# A minibinder against a Brevundimonas peptidase inhibitor I78 family protein

The starting design was an 82-residue helical minibinder that lay against its target, a peptidase inhibitor I78 family protein from Brevundimonas sp., mainly through its second and fourth helices. All structures and binding outcomes here were computed, and none was measured.

Target: MPQEPPADACQAEARADWVGRLRSELPPMDPRESWRVYETGDALTEDYSAWRLNIEIAPDSQRVVRLWCG

Starting design: NRLRRIILIIAAITYIAKAAKAKSNSTALWYAHQLLGAVREEPGLSRGDKRRFSRQATYVYRRVKDPETKKVLRRALKVLAQ

Backbone model:
Amino acid sequence: MPQEPPADACQAEARADWVGRLRSELPPMDPRESWRVYETGDALTEDYSAWRLNIEIAPDSQRVVRLWCG
Amino acid sequence: NRLRRIILIIAAITYIAKAAKAKSNSTALWYAHQLLGAVREEPGLSRGDKRRFSRQATYVYRRVKDPETKKVLRRALKVLAQ
């Protein structure tokens, strides 16, 4: 069994206050990070990465709906 | 090799349930991905094992609330149904 990654490895919980912000208000991605920005309903790849921050955007408002690591 | 994968399947199902109960969505999702990988890599599972693992995974699926974990569990269930 491979080793379980650390909790909140992508710091989604640490950035919970991003929920409700406009996509345009987010800071630029740190080049050491991995982000996947998508709109609700978009097809995503089936792979998993504990350090990838997934940022779901509502298509009508362009606001952040949720963040999760995967 | 096959035995390791069966052990991994059983463990992954168990730990998805435990992580979901502990409200650790990231951990539940990680174990769901372990489950999916294991069932994809072990196509020689007996029909009896497929039915057993399907029942166990369905029980967990019905109790997990995290939508990403549910999606991965659904994929694993589709593989087991083949």

On binder helix 2, Leu29 packed against the target's Tyr48 and Trp68, Trp30 against Pro2 through Pro5 and Tyr48, and His33 against Tyr48. Binder Tyr31 touched the target's Met1 and hydrogen-bonded to its Glu4. Binder Arg40 and Arg75 formed salt bridges with target Glu46, and binder Glu68 formed one with target Arg66.

## His33 to isoleucine, Arg75 to lysine

Isoleucine in place of His33 and lysine in place of Arg75 presumably made the binder far inferior to the starting design at binding the target. Both edits were dropped. The variant could not be placed reliably, so its new contacts were unknown. Losing a flat ring against target Tyr48, or shortening the reach toward target Glu46, may have been responsible.

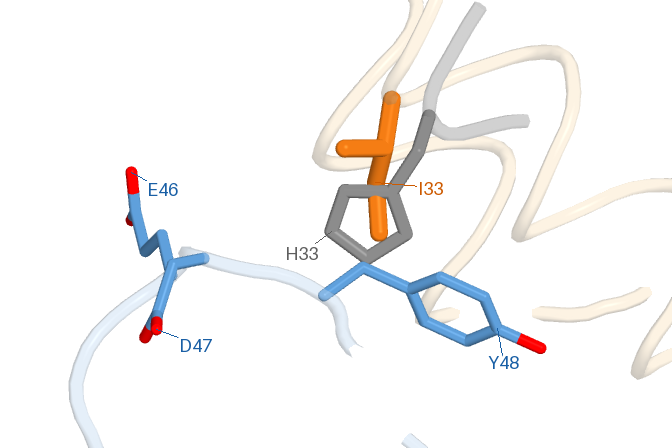
Isoleucine (orange) in place of binder His33 (gray), with target Glu46, Asp47 and Tyr48 (blue). Each close-up shows one of several predicted models, with close polar atoms joined by dashes; the text counts only contacts that most of the models share.

## Leu8 and Leu29 to phenylalanine

Much weaker binding was computed for phenylalanine in place of both Leu8 and Leu29, and neither was kept. The leucines had rested on target Met1 and on target Tyr48 and Trp68, respectively. Either rigid ring may have fitted poorly, but no dependable complex emerged to show it.

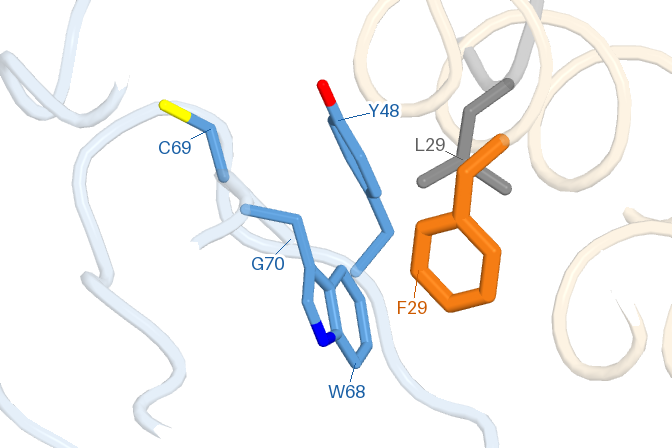
Phenylalanine in place of binder Leu29, with target Tyr48, Trp68, Cys69 and Gly70.

## Tyr31 to valine, Pro67 to glutamate, Glu68 to tyrosine

The predicted affinity with valine in place of Tyr31, glutamate in place of Pro67 and tyrosine in place of Glu68 trailed far behind the start, which remained the best design so far. The variant's placement was uncertain. Valine could not reproduce the hydrogen bond to target Glu4, nor tyrosine the salt bridge to target Arg66, which Pro67 had only grazed.

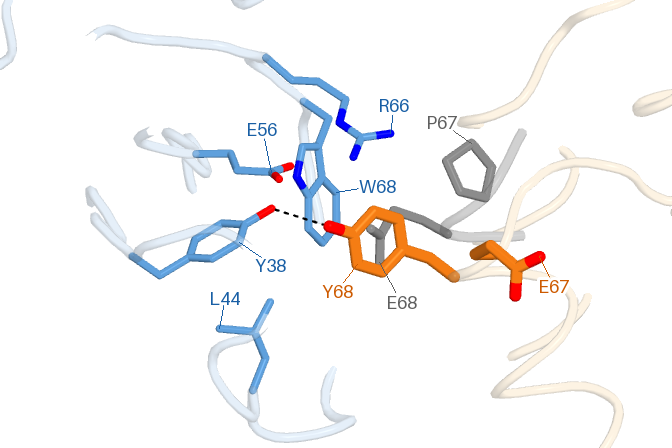
Tyrosine and glutamate in place of binder Glu68 and Pro67, with target residues including Arg66 and Trp68.

## Glu68 to glutamine, Arg75 to lysine

Glutamine in place of Glu68 and lysine in place of Arg75 presumably left the binder inferior to the start, and both were discarded. Glutamine preserved the shape but removed the charge facing target Arg66, while lysine altered a partner of target Glu46. No trustworthy arrangement showed which mattered.

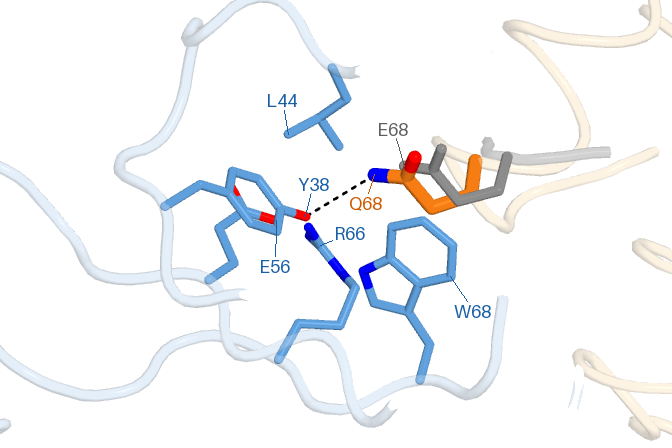
Glutamine in place of binder Glu68, with target Tyr38, Leu44, Glu56, Arg66 and Trp68.

## Thr27 to histidine, Arg75 to methionine

Essentially unaltered binding was computed for histidine in place of Thr27 and methionine in place of Arg75, so the starting design stood. Threonine had skimmed target Glu4, whereas histidine packed on Glu4 and Ala7 and hydrogen-bonded to the Pro5 backbone. Methionine still touched target Glu46, without a salt bridge. A gain and a loss may have cancelled, or neither mattered much.

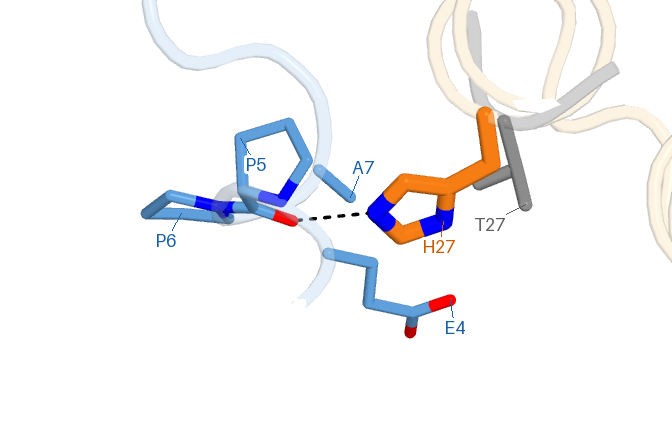
Histidine in place of binder Thr27, with target Glu4, Pro5, Pro6 and Ala7.

## Leu8 to methionine, Thr27 to asparagine, His33 to arginine

The expected affinity with methionine in place of Leu8, asparagine in place of Thr27 and arginine in place of His33 fell far short of the start. All were dropped, and the model settled on no clear position. The first two edits lay near the target's N-terminus. The third replaced the ring on target Tyr48 with a flexible, charged chain, a plausible but unproven cause.

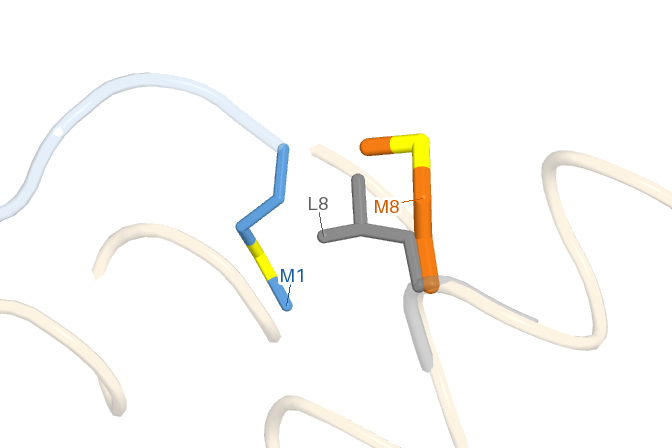
Methionine in place of binder Leu8 near target Met1, with the variant laid onto the earlier design's pose.

## Gln34 to isoleucine, Arg40 to tyrosine

Isoleucine in place of Gln34 and tyrosine in place of Arg40 presumably made a far poorer binder than the start, and neither was retained. Gln34 had only brushed target Pro2, and tyrosine lacked the charge that Arg40 had offered target Glu46. With no reliable complex, the cause stayed open.

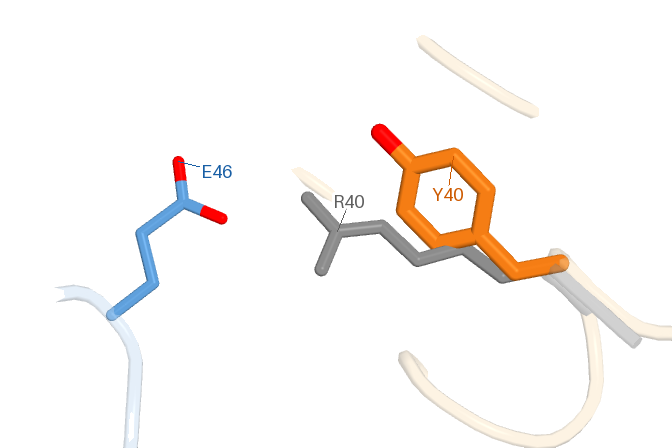
Tyrosine in place of binder Arg40 near target Glu46, with the variant laid onto the earlier design's pose.

## Trp30 to tyrosine, Glu68 to leucine

Weaker binding was computed for tyrosine in place of Trp30 and leucine in place of Glu68, leaving the start ahead. The variant's position was unresolved. Tyrosine brought a hydroxyl to where tryptophan had met the target's N-terminal segment and Tyr48, and leucine removed the charge beside target Arg66 and Trp68. Either could have been costly.

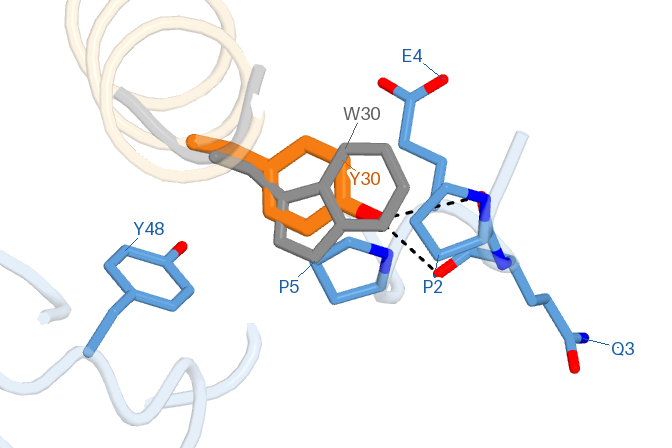
Tyrosine in place of binder Trp30, with target Pro2, Gln3, Glu4, Pro5 and Tyr48.

## Leu3 to lysine, Val64 to threonine

The predicted affinity with lysine in place of Leu3 and threonine in place of Val64 roughly equalled that of the start, and the edits were not carried forward. Neither position, one in helix 1 and one in a loop, held a steady contact with the target before or after, which probably explained the indifference.

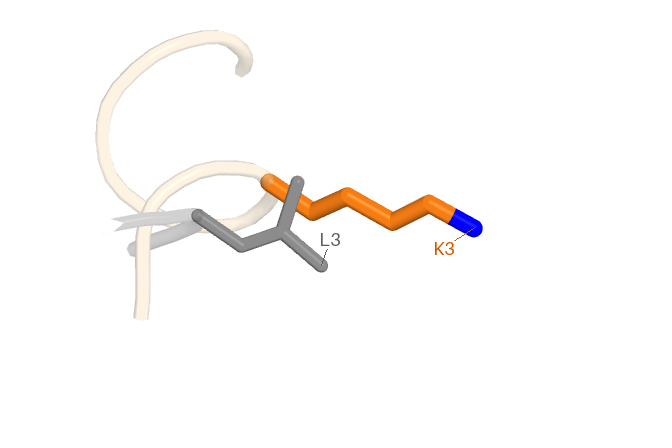
Lysine in place of binder Leu3, with no target residue near enough to be drawn.

## Ala12 and Pro67 to valine

Valine in place of both Ala12 and Pro67 presumably made the binder superior to the start, and this variant became the best design so far. Position 12 lost its faint contact with target Met1, and position 67 still only grazed target Arg66. Elsewhere, binder Leu8 left Met1, while binder Thr14 and Tyr15 settled on it, Tyr15 also reaching target Pro2. The edited residues' own contacts did not explain the gain, which may have been indirect.

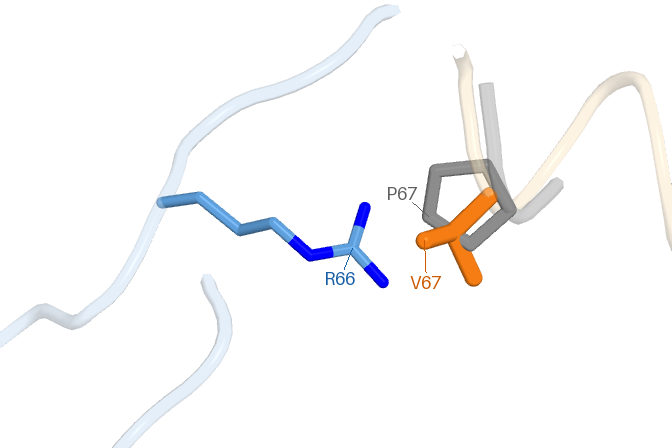
Valine in place of binder Pro67, with target Arg66.

## Tyr15 to lysine, His33 to tryptophan

Tighter binding than the best design so far was computed for lysine in place of Tyr15 and tryptophan in place of His33, and both were kept. Lysine gave up the contacts with target Met1 and Pro2. Tryptophan spread across target Glu46, Asp47 and Tyr48, where histidine had met only Tyr48. A broad ring may suit this patch, given the earlier variants with isoleucine and arginine, though the edit was never isolated.

Binder Ser26 also gained a hydrogen bond to the backbone of target Asp8, and binder Val12 and Trp30 replaced Thr14 on target Met1. The improvement came despite binder Arg40 losing its salt bridge.

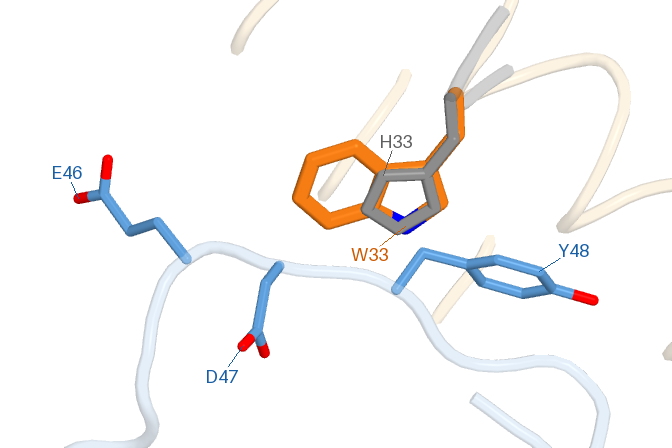
Tryptophan in place of binder His33, with target Glu46, Asp47 and Tyr48.

## Leu29 to methionine, Tyr31 to arginine, Arg75 to asparagine

The modelled affinity with methionine in place of Leu29, arginine in place of Tyr31 and asparagine in place of Arg75 trailed the best design so far by a wide margin. The variant had no credible placement and was dropped. It altered the partners of target Tyr48 and Trp68, Glu4, and Glu46 at once. Arginine's charge might have suited Glu4, but it did not rescue the combination.

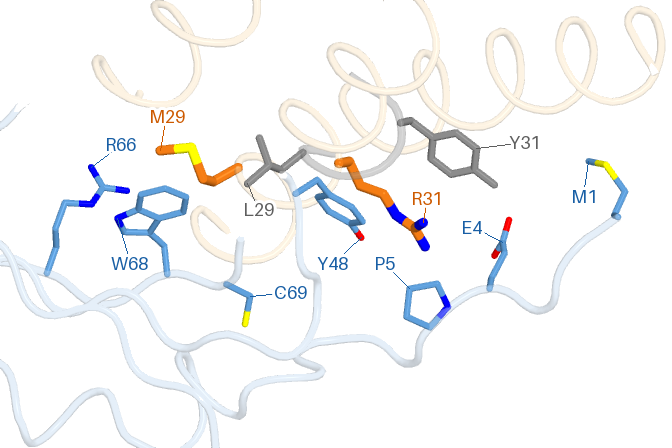
Arginine and methionine in place of binder Tyr31 and Leu29, with target residues including Glu4, Tyr48 and Trp68.

## Trp30 to phenylalanine, Glu68 to valine, Val72 to alanine

Phenylalanine in place of Trp30, valine in place of Glu68 and alanine in place of Val72 presumably lifted binding above the best design so far, and all were adopted. Phenylalanine kept target Pro2, Glu4, Pro5 and Tyr48 while releasing Met1 and Gln3. Valine stayed on target Trp68 without the salt bridge to Arg66. Position 72 had no steady contact either way.

Binder Val67 now packed on target Arg66, binder Lys71 no longer sat near that like charge, and binder Arg40 regained target Glu46. The Glu68 salt bridge thus appeared dispensable here. The earlier losses with tyrosine, glutamine and leucine may have reflected their greater length than valine, or their companion edits.

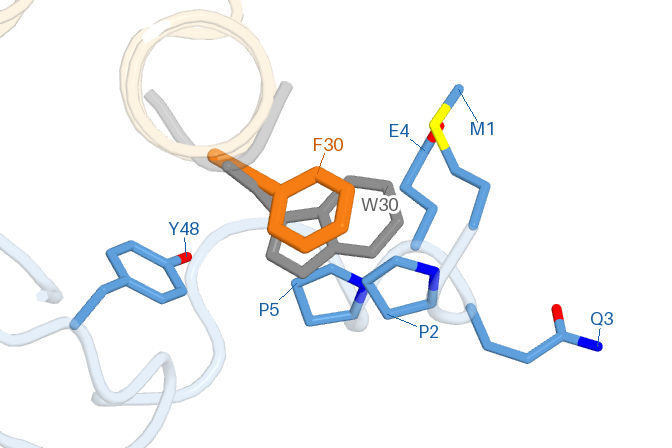
Phenylalanine in place of binder Trp30, with target Met1 through Pro5 and Tyr48.

## Val12 to methionine, Tyr31 to leucine, Gln34 to threonine

Much weaker binding than the best design so far was computed for methionine in place of Val12, leucine in place of Tyr31 and threonine in place of Gln34. None was kept, and the new contacts could not be established. The original residues had touched target Met1, Glu4 and Pro2, respectively. Every variant lacking Tyr31 had now fared badly, suggesting that its ring and hydrogen bond mattered, although other edits always came along.

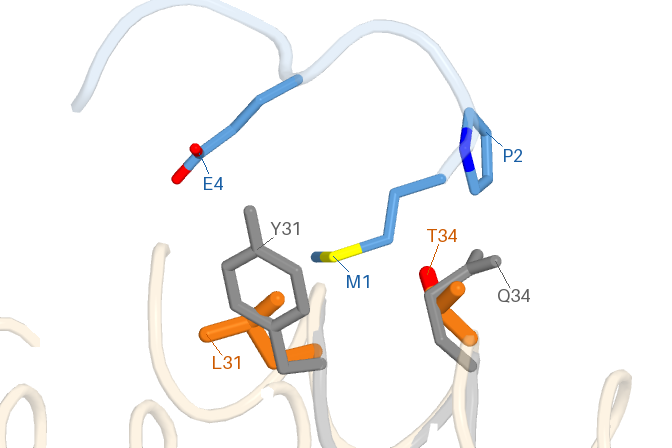
Leucine and threonine in place of binder Tyr31 and Gln34, with target Met1, Pro2 and Glu4.

## Phe30 to arginine, Arg40 to lysine

The expected affinity with arginine in place of Phe30 and lysine in place of Arg40 lagged far behind the best design so far, and both were rejected. No convincing complex formed in the model. Arginine put a charge where a ring had packed on target prolines and Tyr48. That seemed the likelier cause, since lysine preserved the charge facing target Glu46.

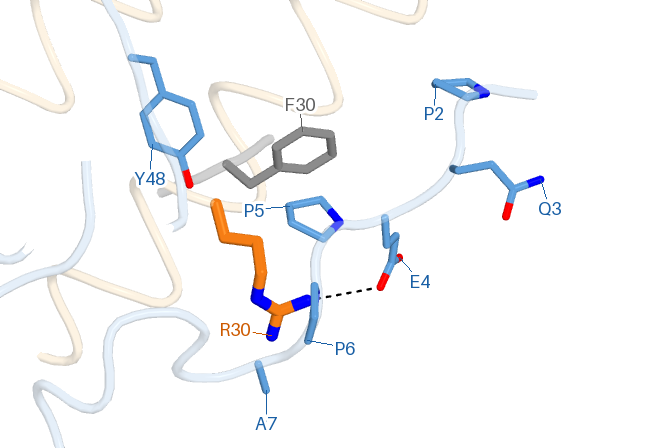
Arginine in place of binder Phe30, with target Pro2 through Ala7 and Tyr48.

## Leu29 to histidine, Glu41 to lysine, Gln56 to leucine

Histidine in place of Leu29, lysine in place of Glu41 and leucine in place of Gln56 presumably made the binder superior to the best design so far, and all were kept. Histidine preserved the packing on target Tyr48 and Trp68 and added a hydrogen bond to the Cys69 backbone, which leucine, phenylalanine and methionine side chains cannot provide in the same way. That bond was a plausible source of the gain. Positions 41 and 56 made no steady target contact before or after, but could have helped indirectly.

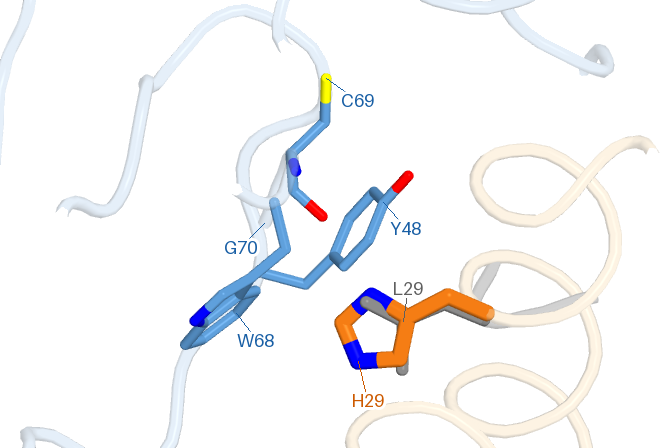
Histidine in place of binder Leu29, with target Tyr48, Trp68, Cys69 and Gly70.

## The resulting design

This last variant was the best overall, with a confidently modelled interface and far better predicted binding than the start. It carried Val12, Lys15, His29, Phe30, Trp33, Lys41, Leu56, Val67, Val68 and Ala72.

Final design: NRLRRIILIIAVITKIAKAAKAKSNSTAHFYAWQLLGAVRKEPGLSRGDKRRFSRLATYVYRRVKDVVTKKALRRALKVLAQ

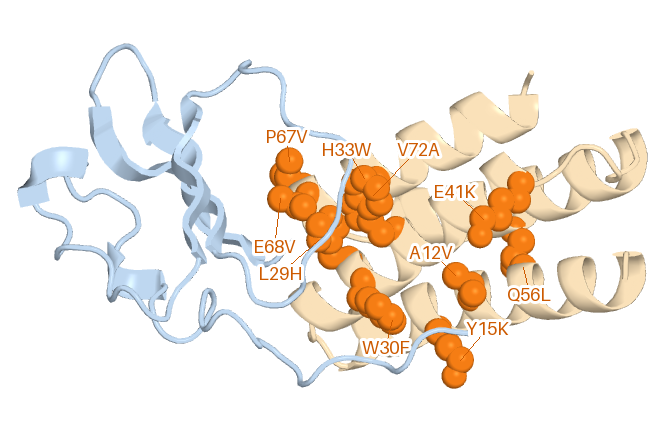
The final complex, with the target pale blue, the binder pale orange and side chains that differ from the start as orange spheres.

## What the target wants from a binder

The predictions favored rings along binder helix 2, gathered around target Tyr48. Position 29 suited histidine, which also reached target Trp68 and the Cys69 backbone. Position 30 suited phenylalanine against target Glu4 and Pro5, and position 33 suited tryptophan across Glu46 to Tyr48. Tyrosine at 31 held target Glu4, while the polar binder residues Asn25 and Ser26 hydrogen-bonded to target Glu13 and the Asp8 backbone.

At the edges, the predictions favored compact valines at binder positions 67 and 68 against target Arg66 and Trp68. Arginines at 40 and 75 paired with target Glu46, though neither salt bridge proved indispensable.

They argued against replacing Tyr31, putting arginine at 30, removing the ring at 33, or using phenylalanine or methionine at 29. Because every variant combined edits, these preferences remained inferences.